The surface this nanobody covers on its target, a TetR family transcriptional regulator from Mycobacterium, is mostly helical, with a few loop residues and a mix of nonpolar and charged side chains. Every structure and binding outcome here is a computer prediction, not a measurement.

Target sequence: MADLVAASGASIGSIYHHFGGKTELFLAMFEQMANAVDRRIEKTMREAGDGADPRRIFELHVRAYLAAMWENRRLARVLTSEDTPPGFEAARRGRMQAAFRHWMAVLELDRSVRGQLLRRVLVATIAESSLMVAECEDPDDVPAITDAAVEWIDRIIG

Starting nanobody: QVQLQESGGGLVQAGGSLRLSCAASGRTYSINIMGWYRQAPGKERELVATITLLGRANYADSVRGRFTIARDNAKNTVYLQMNSLNPEDTAVYYCNAKAWYFARGYDEDYWGQGTQVTVSS

Backbone model:
């Protein structure tokens, strides 16, 4: 899926034409989730007010992403389940990783092999945290996971 | 979506100065980079200056030292201070904003309608 998008240069919308009607529900659910993430980022950034600190900007994106995963957890669970259309999981992971890398660009991490590893660690941390958040049964666990992820990310960056 | 509104263009004598402004509205919290491009008659649109959310500026060689780009994040506005203008700076100046959305997965470019700058000799 990610390879198909990369090879064609196509938007998610144009991929709908390639999967037919039975995958349309999963693609619509993905778009719903993606729009929820964008709206939560806008809300989070607006409420935080002005400030140009790179670490804070990245932190706010992580917090917004995790909040969106919790708020839409039933949708998130379906989208990350084992029962998805062929190629969908790869496309979803690719978009998620592209987003995390885009948000962390503000940090201007170096391009050395060390910086490449750091980016991978940050991506994995956010991804695993989001899966835990989406599966929470106790809503009080969500801020605990979120604060820990943000704290560890901050320490890892140094 | 993002809407861009330029102002500040006009006619100025060589050696003079102008200050362009561009205000962004709409879904502005997704804007990472703003900038100015220009297009002279018969030429392709070219980069003049960009500025990141963090204030890191980049300039075309032809304007370095004469033009200054600044950004007011609270007002979602970018400014271009143009000093020591010469007739070769005559062009339509376009504001640009690059915004990134998770739902799209790529940078979207937004453009203003342009403002004319004319430098007379």

Numbering runs sequentially along each chain, without an antibody scheme. Mutations are always in the binder, and each variant is built on and compared with the best design so far, called the template.

## Variant 1: Three loops

Q: Tyr29 in CDR1 touches target Met45 and Arg46, Leu54 in CDR2 meets target Pro54 and Val106, and Gly105 in CDR3 grazes target Arg95. Is Tyr29→Asn/Leu54→Ile/Gly105→Asp likely to gain or lose affinity?

A: Likely neither, so the template stays. Asn29 keeps only target Met45, Ile54 adds target Glu108, and Asp105 forms a salt bridge with target Arg95. Gains and losses may cancel.

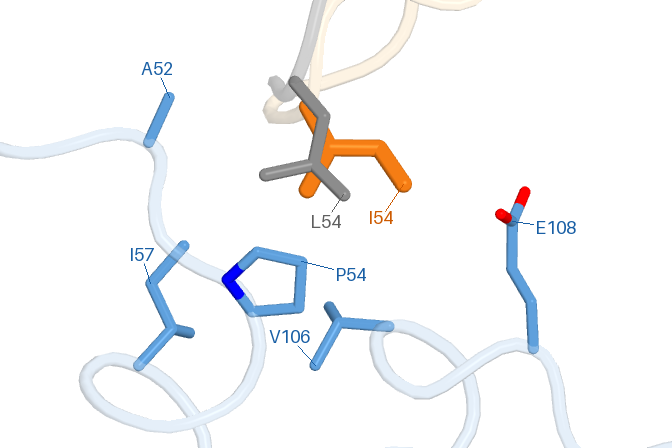
Leu54→Ile near target Pro54, Val106 and Glu108, with the old side chain gray, the new one orange and target residues blue. The close-ups each come from a single predicted structure, whose polar contacts are dashed; only those that persist from model to model count as bonds in the text.

## Variant 2: Alanine, serine and proline

Q: Leu54 rests on target Pro54 and Val106, Ala103 lies against target Ala34 and Asn35, and Asp107 brushes target His102. What is the expected outcome of Leu54→Ala/Ala103→Ser/Asp107→Pro?

A: Probably improved binding, and all three carry forward. Ala54 makes only faint contact, and Pro107 nothing steady. Ser103 keeps a backbone hydrogen bond to target Asp38 and adds one from its hydroxyl, but loses the backbone bond to target Arg95. Binder Phe102 gains target Tyr65, while binder Tyr101 leaves Asp38. Pairing a hydroxyl with a carboxylate plausibly helps, though that mutation is not isolated.

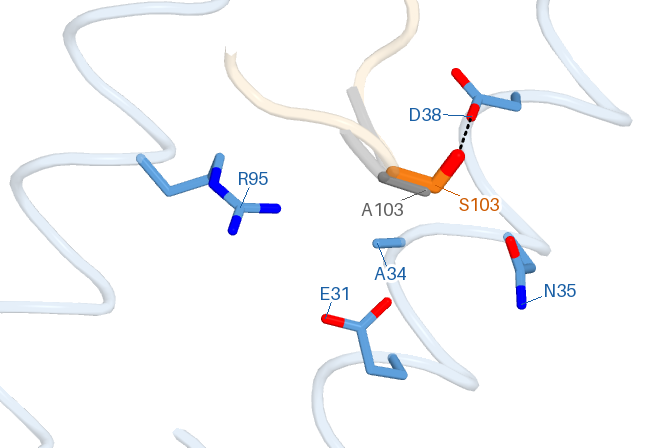
Ala103→Ser near target Ala34, Asn35 and Asp38.

## Variant 3: Moving hydroxyls

Q: Tyr29 now touches target Ile41, Glu42 and Met45. Phe102 nestles among target residues including Val37, Met96 and Trp103, and Ser103 bonds to target Asp38. Does Tyr29→Ala/Phe102→Tyr/Ser103→Val gain or lose affinity?

A: It is predicted to lose a great deal. No reliable complex emerges, so contacts cannot explain why. Burying a hydroxyl at binder position 102 or removing one at 103 could be costly.

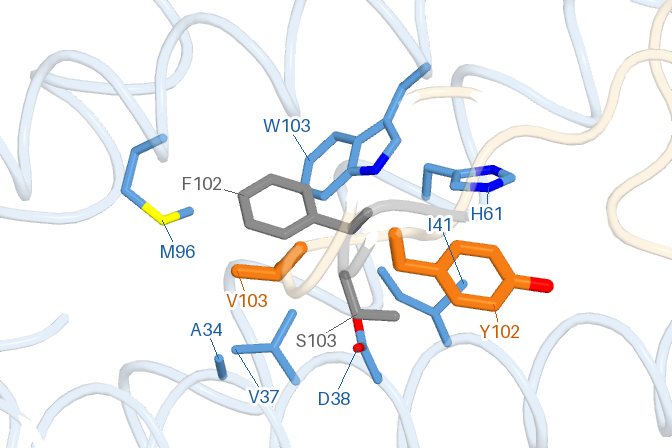
Phe102→Tyr/Ser103→Val near target Val37, Asp38 and Trp103.

## Variant 4: The CDR1 ring

Q: Tyr29 lies against target Ile41, Glu42 and Met45. Is binding gained or reduced with Tyr29→Phe?

A: Neither; predicted binding is about the same, and the template stays. Phe29 keeps all three neighbours, suggesting the hydroxyl is dispensable. Binder Trp100 also picks up target Arg95 and Trp103.

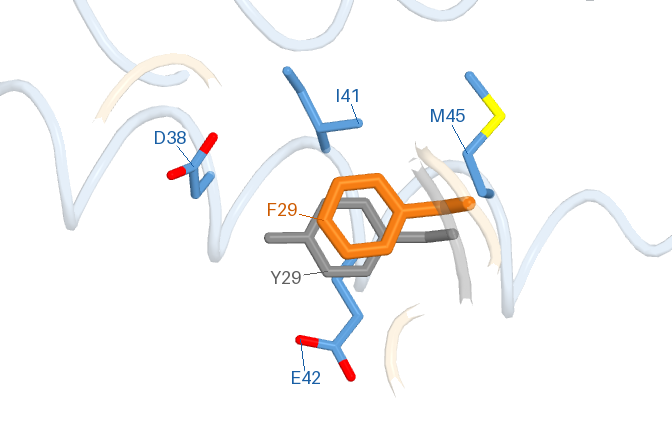
Tyr29→Phe near target Ile41, Glu42 and Met45.

## Variant 5: A charge at 102

Q: Phe102 contacts target Ala34, Val37, Tyr65, Arg95, Met96, Ala99 and Trp103. Is Phe102→Asp an upgrade or a downgrade?

A: A large predicted downgrade, with no trustworthy binding arrangement. Despite target Arg95 nearby, this pocket is mostly nonpolar, so a short carboxylate would probably shed its water without filling the space.

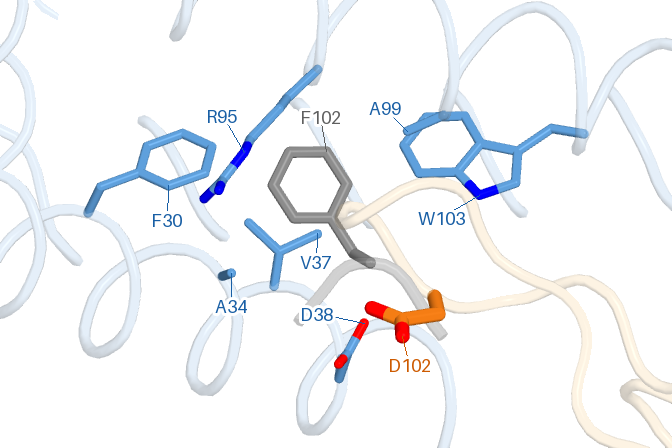
Phe102→Asp near target Val37, Arg95 and Trp103.

## Variant 6: A smaller ring at 100

Q: Trp100 in CDR3 leans on target Ala99 and His102. Does Trp100→Tyr compromise binding relative to the template?

A: No, it is a predicted improvement and becomes the template. Tyr100 keeps both partners, while binder Phe102 reaches target Phe30. The smaller ring may let the loop settle more comfortably.

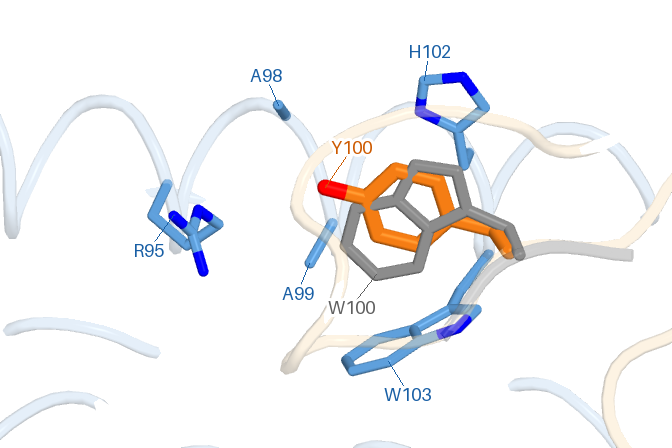
Trp100→Tyr near target Ala99 and His102.

## Variant 7: Branching at 102

Q: Phe102 fills its pocket, which now includes target Phe30. Is Phe102→Ile likely to gain or lose affinity?

A: Likely to lose heavily. Ile102 retains the backbone hydrogen bonds to target Asp38 and Arg95 but stops packing against target Phe30, Tyr65 and Arg95. A new bond from binder Asn32 to target His102 does not compensate. Hydrophobicity alone seems insufficient without the ring's reach and flat shape.

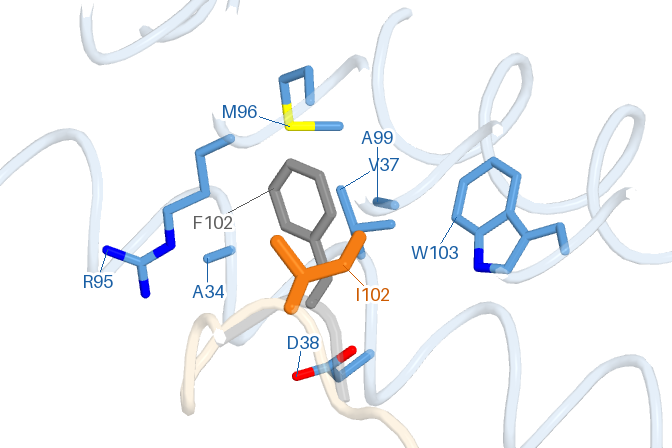
Phe102→Ile near target Val37, Met96 and Trp103.

## Variant 8: Trimming CDR1 and CDR2

Q: Tyr29 now meets target Glu42 and Met45, Ser30 has no stable partner, and Leu53 touches target Ile57 and Val106. What should we expect from Tyr29→Phe/Ser30→Gly/Leu53→Val?

A: Probably improved binding, making this the template. Phe29 shifts onto target Asp38, Ile41 and Glu42, Gly30 remains unengaged, and Val53 keeps only target Ile57. Binder Phe102 loses target Tyr65. Since Tyr29→Phe alone was neutral earlier, the benefit probably involves the other mutations, perhaps with glycine letting the ring reposition.

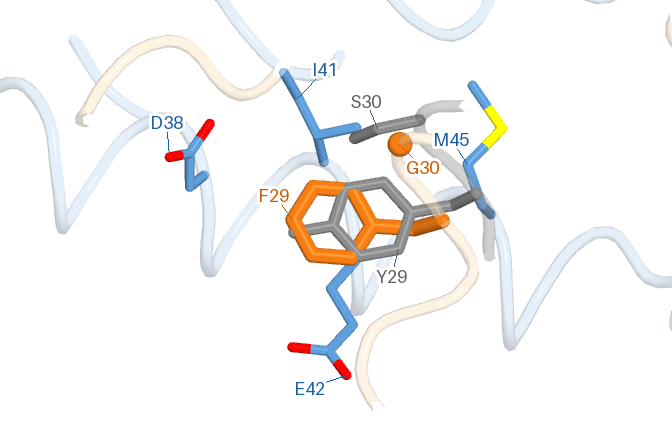
Tyr29→Phe/Ser30→Gly near target Asp38, Ile41 and Glu42.

## Variant 9: Histidine, leucine and threonine

Q: Arg27 in CDR1 forms a salt bridge with target Glu42, Val53 touches target Ile57, and Tyr100 covers target Ala99 and His102. Does Arg27→His/Val53→Leu/Tyr100→Thr gain or lose affinity?

A: It loses much of its predicted affinity. His27 drops the bridge, Leu53 still meets target Ile57, and Thr100 keeps only target His102. Binder Phe102 also loses packing with target Phe30 and Arg95. A loosened CDR3 is one possible cause.

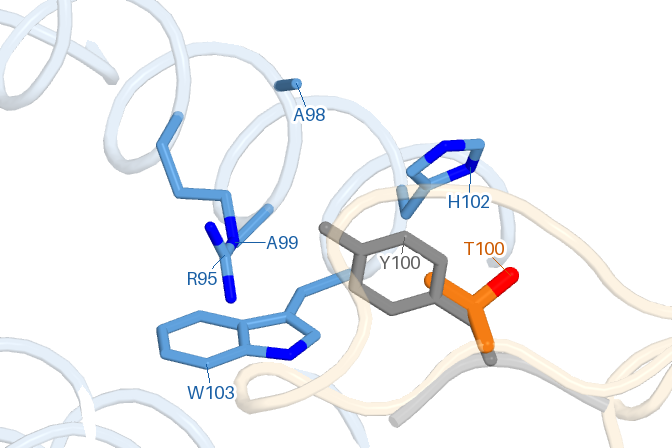
Tyr100→Thr near target Ala99 and His102.

## Variant 10: Exchanging two aromatics

Q: Phe29 rests on target Asp38, Ile41 and Glu42, Tyr100 on target Ala99 and His102, and Gly105 skims target Arg95. Is binding gained or reduced with Phe29→Ile/Tyr100→Arg/Gly105→Asn?

A: Sharply reduced in the prediction, with no dependable structure to inspect. Losing two rings could matter, as could placing a positive charge near target Arg95.

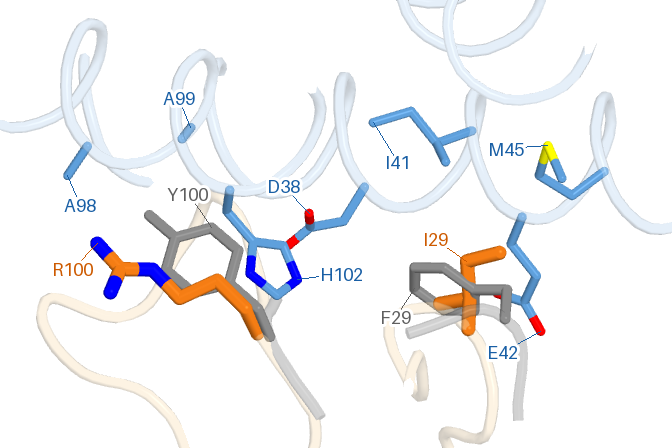
Phe29→Ile/Tyr100→Arg near target Ile41, Glu42, Ala99 and His102.

## Variant 11: Histidine, serine and methionine

Q: Ala54 touches target Pro54, Tyr100 meets target Ala99 and His102, and Phe102 sits by target Phe30, Val37 and Met96. Is Ala54→His/Tyr100→Ser/Phe102→Met an upgrade or a downgrade?

A: A steep computed downgrade, and the binder's placement is uncertain. Small serine and flexible methionine probably cannot replace two rigid rings, though His54 may contribute too.

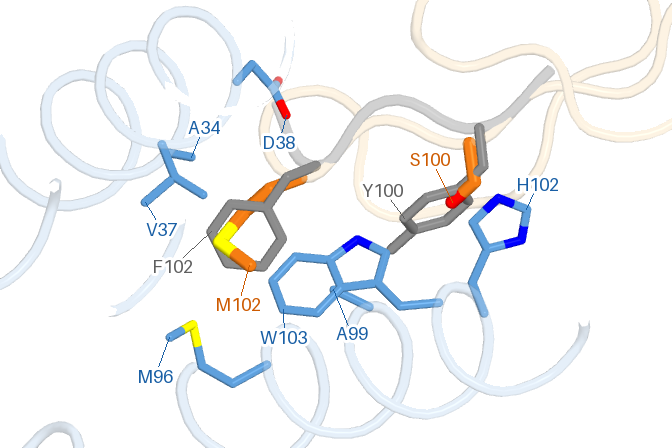
Tyr100→Ser/Phe102→Met near target Val37, Met96 and His102.

## Variant 12: CDR1 and position 105

Q: Arg27 pairs with target Glu42, Phe29 covers target Asp38, Ile41 and Glu42, and Gly105 grazes target Arg95. Does Arg27→Ala/Phe29→Ile/Gly105→Asn compromise binding?

A: Yes, severely, as modelled. Ala27 hardly reaches target Glu42, Ile29 trades target Asp38 for Met45, and binder Phe102 loses target Phe30. Asn105 gains a hydrogen bond to target Arg95, but an extra bond evidently guarantees little. Any of the three mutations could be responsible.

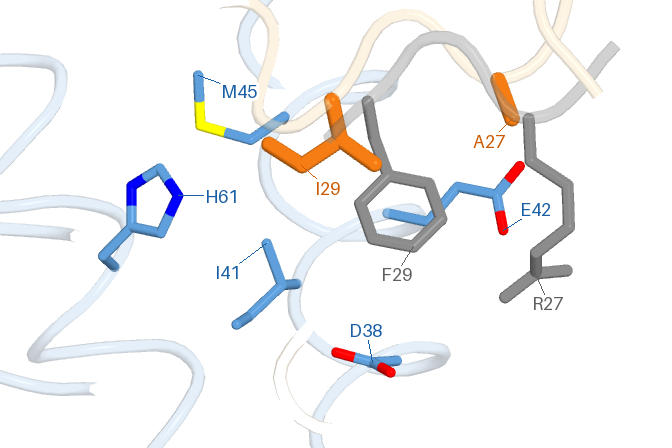
Arg27→Ala/Phe29→Ile near target Asp38, Ile41, Glu42 and Met45.

## Variant 13: Glutamine at 27

Q: Arg27 makes its salt bridge with target Glu42. Is Arg27→Gln likely to gain or lose affinity?

A: Likely neither, and the template keeps arginine. Gln27 has no lasting contact, so the bridge appears to be worth little. That shifts suspicion toward the other mutations in variants 9 and 12.

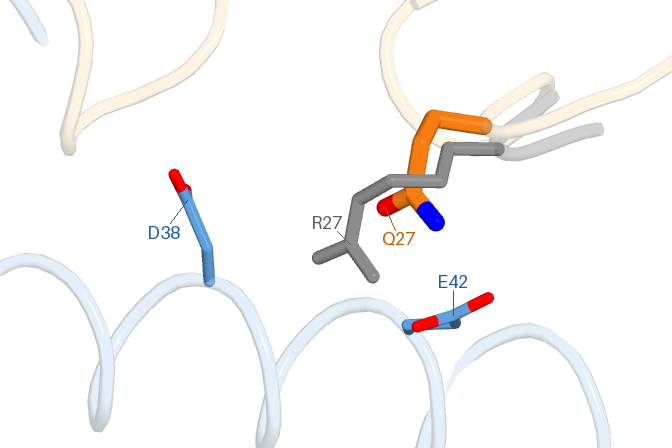
Arg27→Gln near target Asp38 and Glu42.

## Variant 14: Asparagine at 52

Q: Thr52 in CDR2 has no consistent contact with the target. What is the expected outcome of Thr52→Asn?

A: Probably improved binding, and Asn52 joins the template. It only brushes target Val106 and Glu108, so the contacts do not explain the gain.

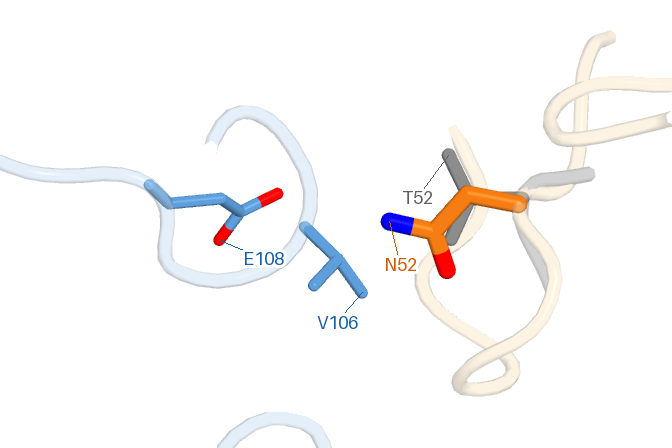
Thr52→Asn near target Val106 and Glu108.

## Variant 15: Leucine, lysine and proline

Q: Asn32 in CDR1 grazes target His102, Tyr100 lies on target Ala99 and His102, and Gly105 skims target Arg95. Does Asn32→Leu/Tyr100→Lys/Gly105→Pro gain or lose affinity?

A: It is expected to lose a lot. Leu32 has no steady partner, Lys100 keeps only target His102, and Pro105 stays marginal, although binder Ser103 gains a bond to target Asn35. The missing ring or proline's backbone constraint may be to blame.

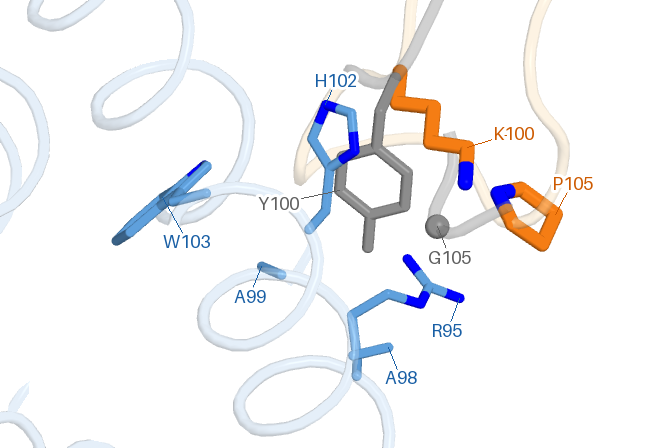
Tyr100→Lys/Gly105→Pro near target Arg95, Ala99 and His102.

## Variant 16: Leucine, methionine and histidine

Q: Val53 touches target Ile57, Tyr100 meets target Ala99 and His102, and Phe102 occupies the pocket around target Val37, Met96 and Trp103. Is binding gained or reduced with Val53→Leu/Tyr100→Met/Phe102→His?

A: Greatly reduced, by prediction. Leu53 adds target Val106, and Met100 adds target Ala98 and a backbone bond to target His102. However, the binder's His102 loses packing with target Ala34, Arg95, Met96 and Trp103, and framework Asn73 leaves target Asp50. A smaller, polar ring probably suits the pocket poorly, though it is not tested alone.

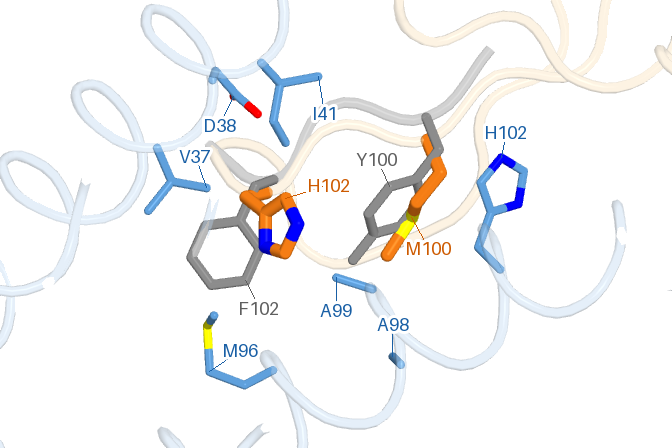
Tyr100→Met/Phe102→His near target Val37, Met96, Ala99 and His102.

## What this target wants

The best design is variant 14, predicted to bind far better than the start. It carries Tyr29→Phe/Ser30→Gly/Thr52→Asn/Leu53→Val/Leu54→Ala/Trp100→Tyr/Ala103→Ser/Asp107→Pro.

Final sequence: QVQLQESGGGLVQAGGSLRLSCAASGRTFGINIMGWYRQAPGKERELVATINVAGRANYADSVRGRFTIARDNAKNTVYLQMNSLNPEDTAVYYCNAKAYYFSRGYPEDYWGQGTQVTVSS

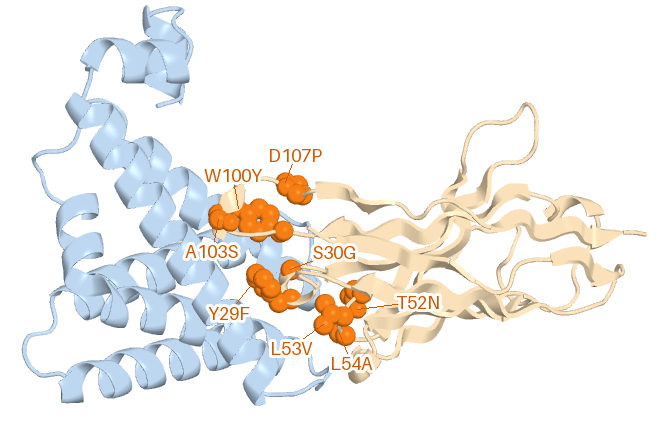
The final complex, with the target pale blue, the binder pale orange and side chains that differ from the start as orange spheres.

The predictions favor an interface centred on CDR3. Binder Phe102 fills a largely nonpolar pocket while its backbone bonds to target Asp38 and Arg95. Tyrosine is preferred over tryptophan at binder position 100, against target Ala99 and His102, and binder Ser103 offers target Asp38 a hydroxyl.

Around that core, the favored design lays Phe29 against target Ile41, uses compact side chains at positions 52 to 54, and pairs the unvaried Arg56 with target Glu108. The salt bridge from binder Arg27 appears optional.

Above all, the predictions argue against replacing Phe102, where aspartate and isoleucine each cause a large loss alone. They also discourage nonaromatic residues at position 100, although those appear only alongside other mutations.